The target is a DUF397 domain-containing protein from Actinomycetes.

Target sequence: MDTDIRSADRPDVRPGRSVAADSLGPLPWRKSRASGAGNCVELAPVADGVVAVRHSQDPHGPALIYSAAEIAAFVAGAKDGEFDDLLA

Starting nanobody, numbered sequentially along the chain: EVQLVESGGRLVRTGGSLRLSCAASGFTFSKYNMGWFRQAPGKEREVVAAISPRGDSTWHADSVKGRFTISRDNAKNTVYLQMNSLKPEDTAVYYCAAQGVDTSTGLLDYYWGQGTQVTVSS

Here is the predicted structure of the unmutated complex.
Amino acid sequence: MDTDIRSADRPDVRPGRSVAADSLGPLPWRKSRASGAGNCVELAPVADGVVAVRHSQDPHGPALIYSAAEIAAFVAGAKDGEFDDLLA
Amino acid sequence: EVQLVESGGRLVRTGGSLRLSCAASGFTFSKYNMGWFRQAPGKEREVVAAISPRGDSTWHADSVKGRFTISRDNAKNTVYLQMNSLKPEDTAVYYCAAQGVDTSTGLLDYYWGQGTQVTVSS
Repeated sequence: MDTDIRSADRPDVRPGRSVAADSLGPLPWRKSRASGAGNCVELAPVADGVVAVRHSQDPHGPALIYSAAEIAAFVAGAKDGEFDDLLA
Repeated sequence: EVQLVESGGRLVRTGGSLRLSCAASGFTFSKYNMGWFRQAPGKEREVVAAISPRGDSTWHADSVKGRFTISRDNAKNTVYLQMNSLKPEDTAVYYCAAQGVDTSTGLLDYYWGQGTQVTVSS
């Protein structure tokens, strides 16, 4: 199985793109410990300053590409409760 | 030309320690995520540890947490894996990998080494 080293098309991972998650190669995808074994949001670092986001139950589906600054702003807003009304 | 050359794999006893090295060339090492992966016979390749370009963020698989430590030396273009308290289930070919973005195209690059064999005897 030494032929599984990446020779496929390289996705465009500039922030704002959506790519097939499995086209990003093997990434250390993480989910919150607050998530159970079920469906969850997963994040992975793709490159310096570039973060991918996917749904854990769709690893062959789309991954959204964001800058680290965009994710940092989202995390800060989430900590401040800015999105809590969407969760009702 | 991109090259990733792993070294340090050998036969060790259960409970032993080993340090793997990966020398990189042909790309701007300090801009790439680096990782260690392993593949045991008949198994899929799995990520063991990863480290951010500056070395300020690391991740380790649960199976190796507390036993393995990834590090990098950007002045030497080298990534390391310190492996302690080795177990027979750690037996695998260990691969160094680099992942980053080609700044001229915005396309994802990733590169693999040829691997180094680690065998842990009981």

All structures and binding effects here are computed predictions that experiments would have to confirm.

Step 1. Relative to the parent, which is the starting nanobody, L to F at position 107 is predicted to bind worse. The substitution puts an aromatic ring in place of an aliphatic side chain in CDR3. Neither design can be placed reliably on the target, so no contact explains the loss.

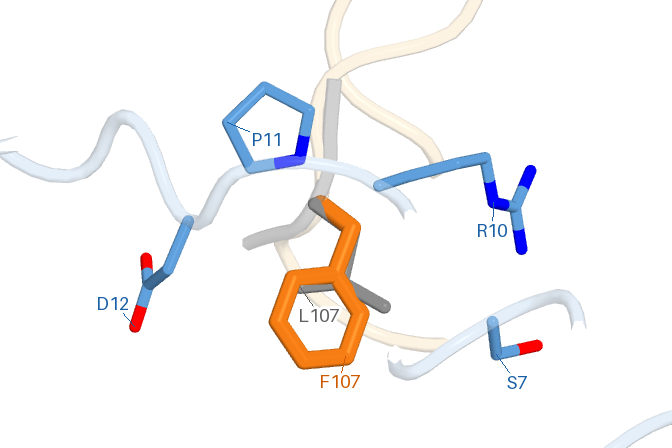
L to F at position 107, with the old side chain in gray, the new one in orange and target residues S7, R10, P11 and D12 in blue. Dashes in these pictures mark polar contacts in a single prediction; the text goes by what most predictions agree on, which may be fewer bonds.

Step 2. L to W at position 107 is expected to weaken binding. The pose is again uncertain. With both F and W falling behind L, this CDR3 site may have little tolerance for a large, rigid ring.

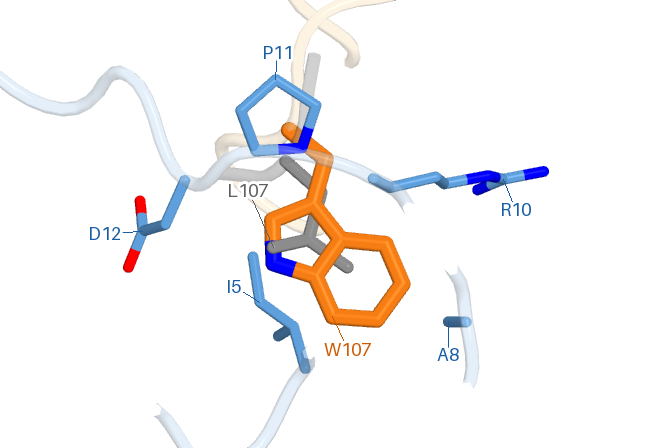
L to W at position 107, with target residues I5, A8, R10, P11 and D12.

Step 3. Note on L to D at position 108: predicted binding goes down. A hydrophobic CDR3 side chain becomes a short, charged one that is costly to bury. That could account for the result, though neither version has a dependable pose to check it against.

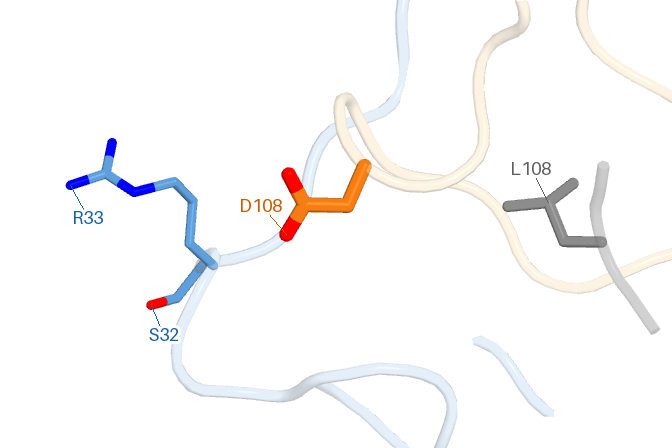
L to D at position 108, with the old binder laid onto the new pose and target residues S32 and R33.

Step 4. Judged against the parent, D to G at position 109 confers diminished predicted binding to the target. CDR3 loses a negative charge and gains backbone freedom. Either could matter, and the unresolved binding mode does not separate them.

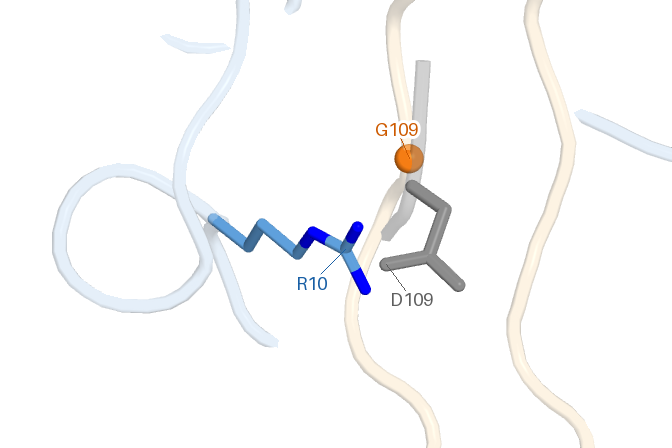
D to G at position 109, with target residue R10.

Step 5. G to E at position 106, applied to this binder, is predicted to yield a looser binder of the target. No contacts can be assigned before or after. Glycine allows backbone turns that other residues resist, so CDR3 may need that freedom here.

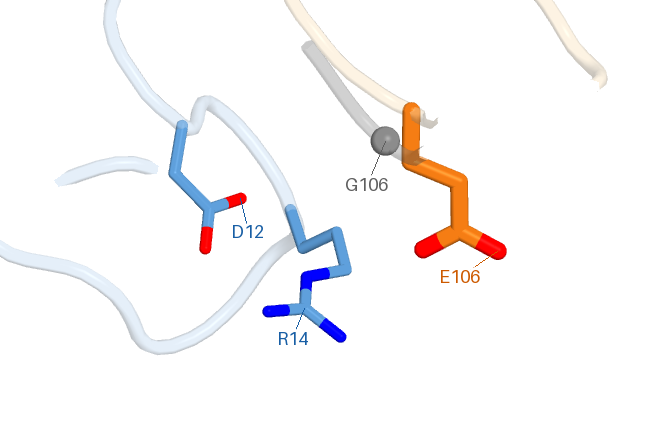
G to E at position 106, with target residues D12 and R14.

Step 6. Relative to the parent, W to D at position 59 is predicted to bind worse. A broad aromatic surface in CDR2 gives way to a small carboxylate. Lost packing is a plausible cause, although both complexes are too uncertain to show it.

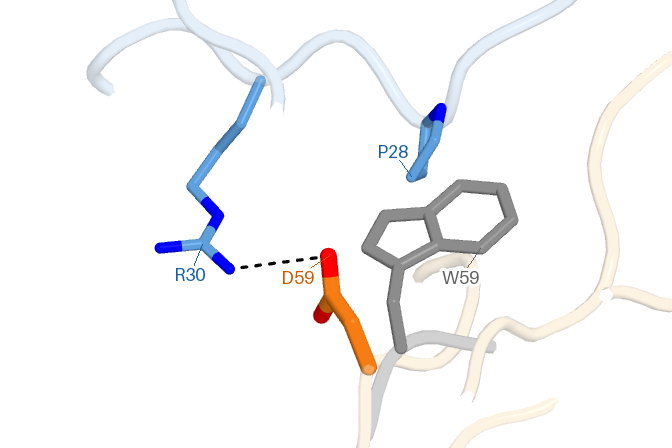
W to D at position 59, with target residues P28 and R30.

Step 7. P to N at position 53 is expected to leave binding about as is. Exchanging the rigid proline in CDR2 for a small amide brings no clear benefit, and the nanobody still has no settled position on the target. The parent keeps P53.

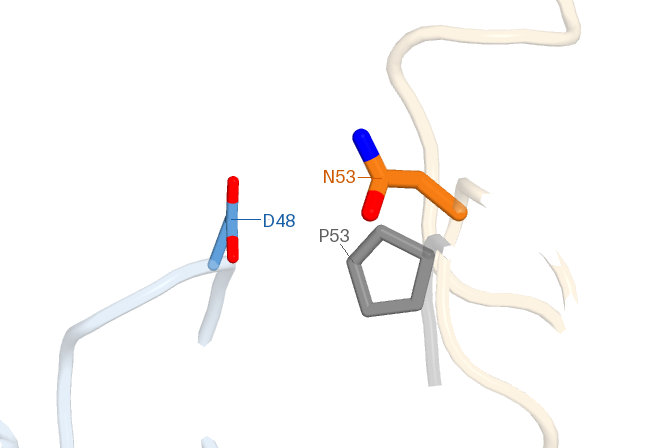
P to N at position 53, with target residue D48.

Step 8. Note on Y to D at position 110: predicted binding stays roughly put. This is a drastic chemical change in CDR3, from aromatic to acidic. With both poses undefined, the tie says little about what the ring could do in a well-formed interface.

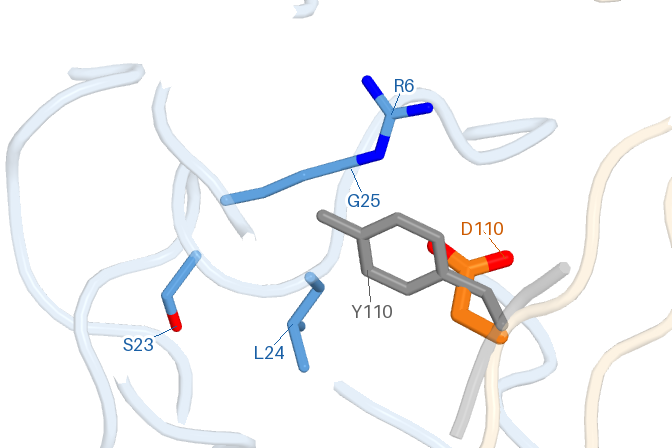
Y to D at position 110, with target residues R6, S23, L24 and G25.

Step 9. Judged against the parent, Y to F at position 110 confers essentially no change in computed binding. The ring stays and only the hydroxyl goes. Placement on the target remains doubtful, and Y110 is retained.

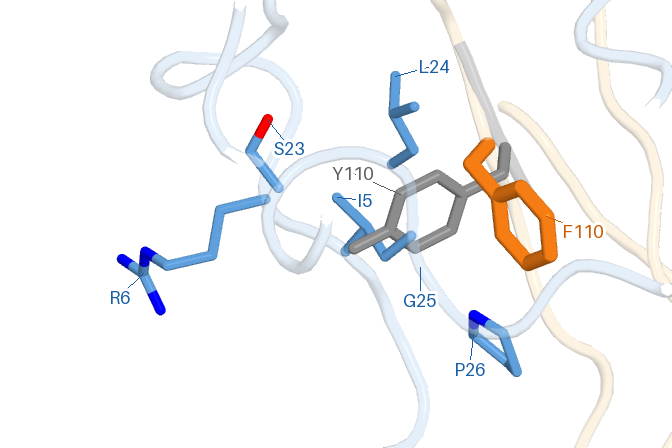
Y to F at position 110, with target residues I5, R6, S23, L24, G25 and P26.

Step 10. G to R at position 106 is modelled as yielding a looser binder, again without trustworthy contacts. Both a positive and a negative side chain now do worse than glycine. This suggests a problem of space or backbone shape more than the sign of the charge.

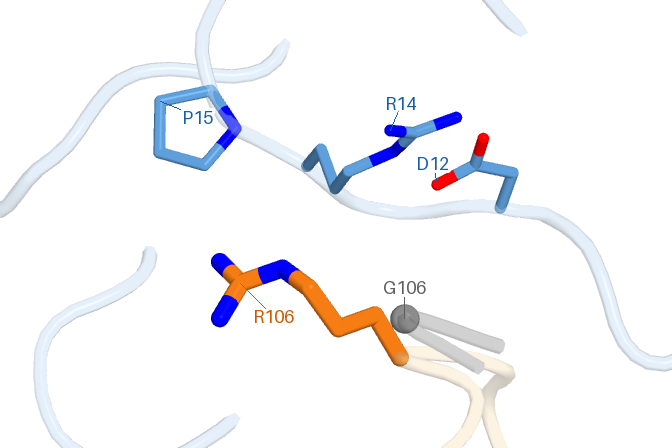
G to R at position 106, with target residues D12, R14 and P15.

Step 11. Relative to the parent, L to K at position 108 is expected to bind worse. Lysine keeps a long hydrocarbon stem but ends in a charge. There is no firm pose to inspect, yet the losses with D and K both fit a preference for a nonpolar residue.

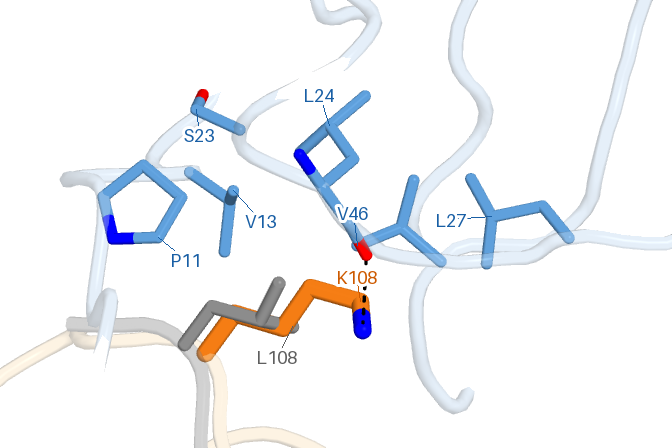
L to K at position 108, with target residues P11, V13, S23, L24, L27 and V46.

Step 12. L to V at position 107 is expected to weaken binding. Valine is still hydrophobic, but it is shorter and branches next to the backbone. The complex is too poorly defined to tell whether reach or branching matters more.

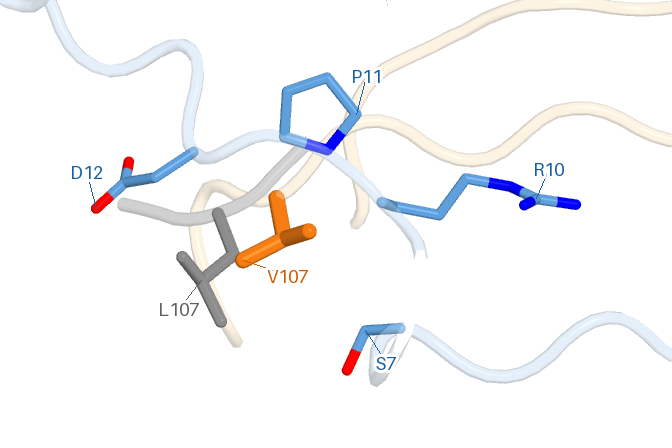
L to V at position 107, with target residues S7, R10, P11 and D12.

Step 13. Note on L to I at position 107: computed binding goes down. Isoleucine matches leucine in size and differs in where it branches. Since F, W, V and I all lose ground, the site seems to favor the particular shape of leucine, an inference made without reliable contacts. The parent is still the starting sequence.

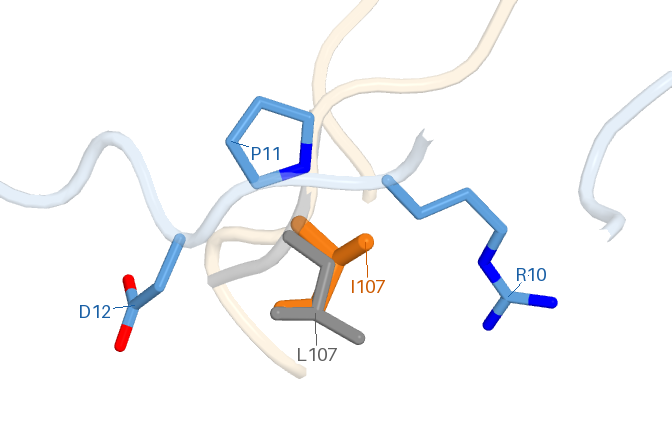
L to I at position 107, with target residues R10, P11 and D12.

Step 14. Judged against the parent, Q to N at position 99 confers greatly improved predicted binding to the target. With Q99 in CDR3, the nanobody has no dependable pose. With N99 it adopts a defined one, in which the new side chain hydrogen bonds to the backbone of target L24 and P26.

The amide group is the same, but it sits one methylene closer to the main chain. Hydrogen bonds are sensitive to distance and angle, so the shorter, less flexible side chain may hold its amide just where the target backbone can meet it. N99 is carried forward in the new parent.

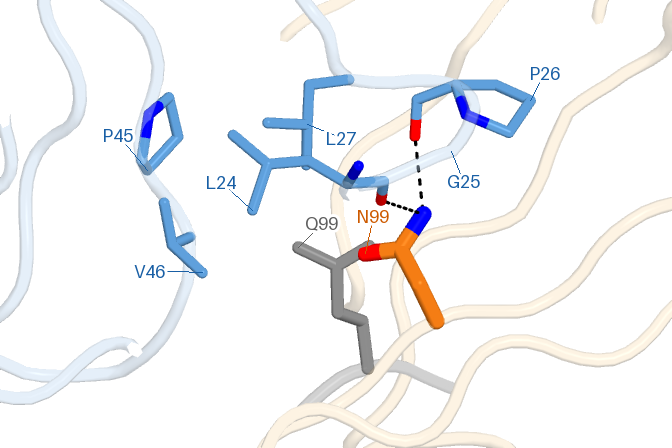
Q to N at position 99, with target residues L24, G25, P26, L27, P45 and V46.

Step 15. Y to S at position 110, applied to this parent, is predicted to yield a looser binder. Y110 makes a backbone-to-backbone hydrogen bond with target A8 and lies against target A8, S23, G25 and P26. S110 loses these contacts and only grazes target R6 and S7. Elsewhere, binder N33 gains a hydrogen bond to the backbone of target P45, which does not make up the difference.

The tyrosine appears to bridge two stretches of the target that serine is too small to span. The neutral result for D110 comes from a parent with no settled pose, where there may be no such bridge to lose. Y110 stays.

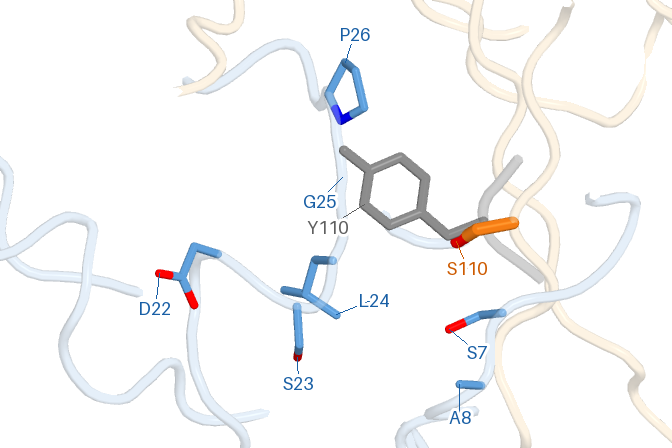
Y to S at position 110, with target residues S7, A8 and D22 through P26.

Step 16. Relative to the parent, N to G at position 99 is predicted to bind worse. Removing the amide removes the hydrogen bonds to the backbone of target L24 and P26, and G99 makes only faint contact with P26. Binder V47 also loses its packing against target P26, as does binder S57 against target P28.

New contacts appear: a salt bridge from binder K31 to target D48, a hydrogen bond from binder N33 to the backbone of target P45, and packing of binder Y111 against target I5. They do not compensate, which suggests that the hold on the target segment from L24 to P28 is worth more. The parent keeps N99.

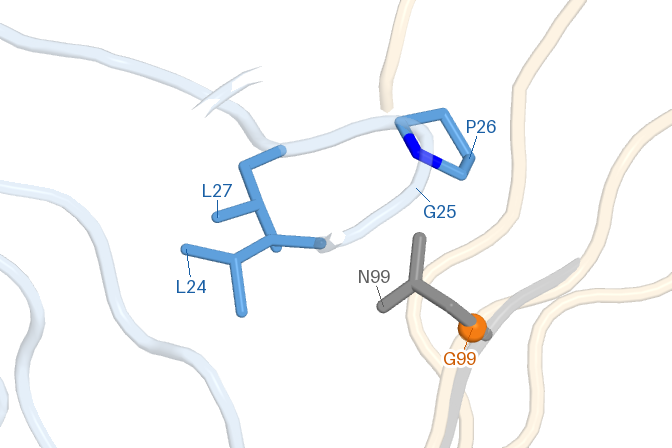
N to G at position 99, with target residues L24, G25, P26 and L27.

Step 17. D to R at position 109 is expected to weaken binding sharply. D109 forms a salt bridge with target R10, whereas R109 brings a positive charge close to that same arginine. The salt bridge from binder D102 to target R10 disappears too, along with the hydrogen bond from binder N99 to target L24 and the packing of binder S57 against target P28.

Hydrogen bonds are gained from binder N33 to the backbone of target P45 and from binder Q114 to target R6. The likely reading is that repulsion at R10 unsettles CDR3 well beyond the substituted site and outweighs these gains. A need for negative charge here would also fit the earlier loss with G109. D109 stays.

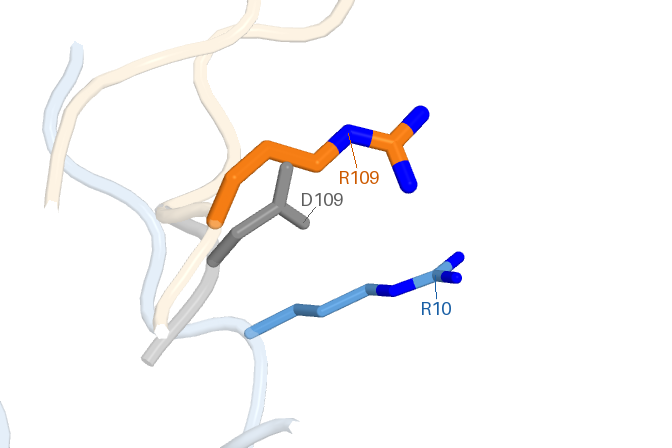
D to R at position 109, with target residue R10.

Step 18. Note on P to W at position 53: predicted binding goes up. P53 has no consistent contact with the target, while W53 rests against target P45, A47 and D48. Next to it, binder R54 gains a salt bridge with target D48.

The large indole probably reaches a surface that proline cannot, which would also explain why the small N53 makes no difference in the starting design. Replacing proline may additionally let CDR2 turn R54 toward the target, but the packing and the salt bridge arrive together and their shares cannot be separated. W53 joins N99 in the new parent.

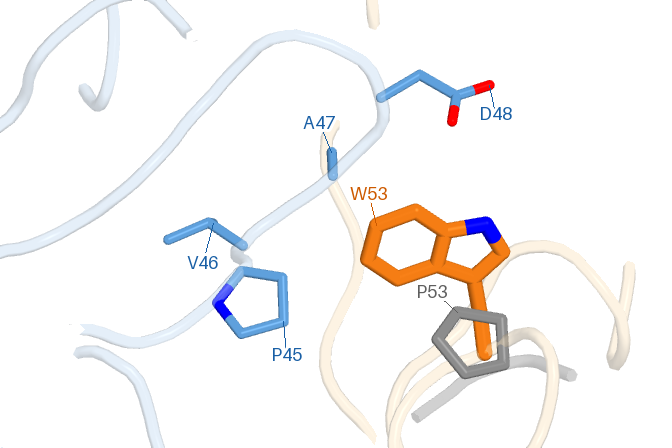
P to W at position 53, with target residues P45, V46, A47 and D48.

Step 19. Judged against the parent that now carries W53, N to G at position 99 confers diminished predicted binding. The hydrogen bonds to the backbone of target L24 and P26 are lost, and G99 keeps no lasting contact with the target. Binder N33 again picks up a hydrogen bond to the backbone of target P45 without rescuing the design. The added CDR2 contacts apparently do not replace the asparagine, so N99 is retained.

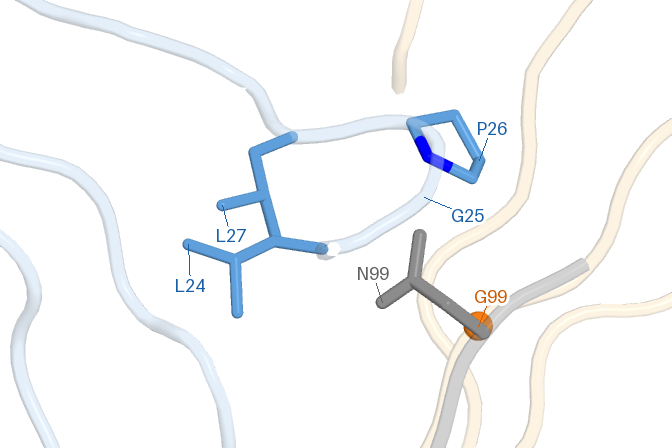
N to G at position 99 in the W53 parent, with target residues L24, G25, P26 and L27.

The best design overall is the one from step 18, with Q to N at position 99 and P to W at position 53. It is predicted to bind far better than the starting nanobody, and its interface is modelled with moderate confidence.

Final sequence: EVQLVESGGRLVRTGGSLRLSCAASGFTFSKYNMGWFRQAPGKEREVVAAISWRGDSTWHADSVKGRFTISRDNAKNTVYLQMNSLKPEDTAVYYCAANGVDTSTGLLDYYWGQGTQVTVSS

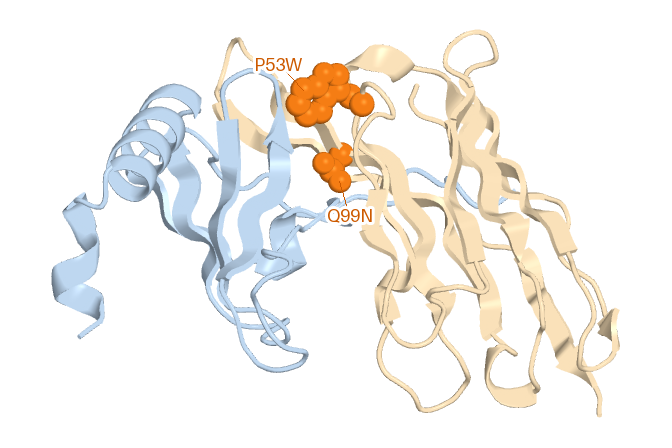
The whole final complex, with the target in pale blue, the binder in pale orange and the substituted side chains W53 and N99 as orange spheres.

The predictions favor a binder that holds the target segment from L24 to W29 with a short amide and surrounding nonpolar packing. Asparagine at binder position 99 bonds to the target backbone and does better than either the longer glutamine or glycine. An aromatic residue at 110 spans target A8, G25 and P26, and binder W59 covers target P28 and W29. Binder V47, A50 and A97 also lie against target P26, though no substitution tests them. On the target stretch from P45 to D48, the preference is for a large aromatic side chain at 53, with a positive neighbor at 54 to pair with D48.

Toward the N-terminus of the target, the modelled interface uses acidic residues at binder positions 102 and 109 to meet target R10. Binder G106, L108, Y110 and W112 add main-chain hydrogen bonds with target V13, P11, A8 and R6, respectively. The predictions favor glycine at 106 and leucine at both 107 and 108, with L107 against target R10 and D12, and L108 against the nonpolar target residues P11, V13 and L24. They disfavor charged side chains at 106 or 108, aromatic or beta-branched ones at 107, aspartate at 59, serine at 110 and, above all, a positive charge at 109.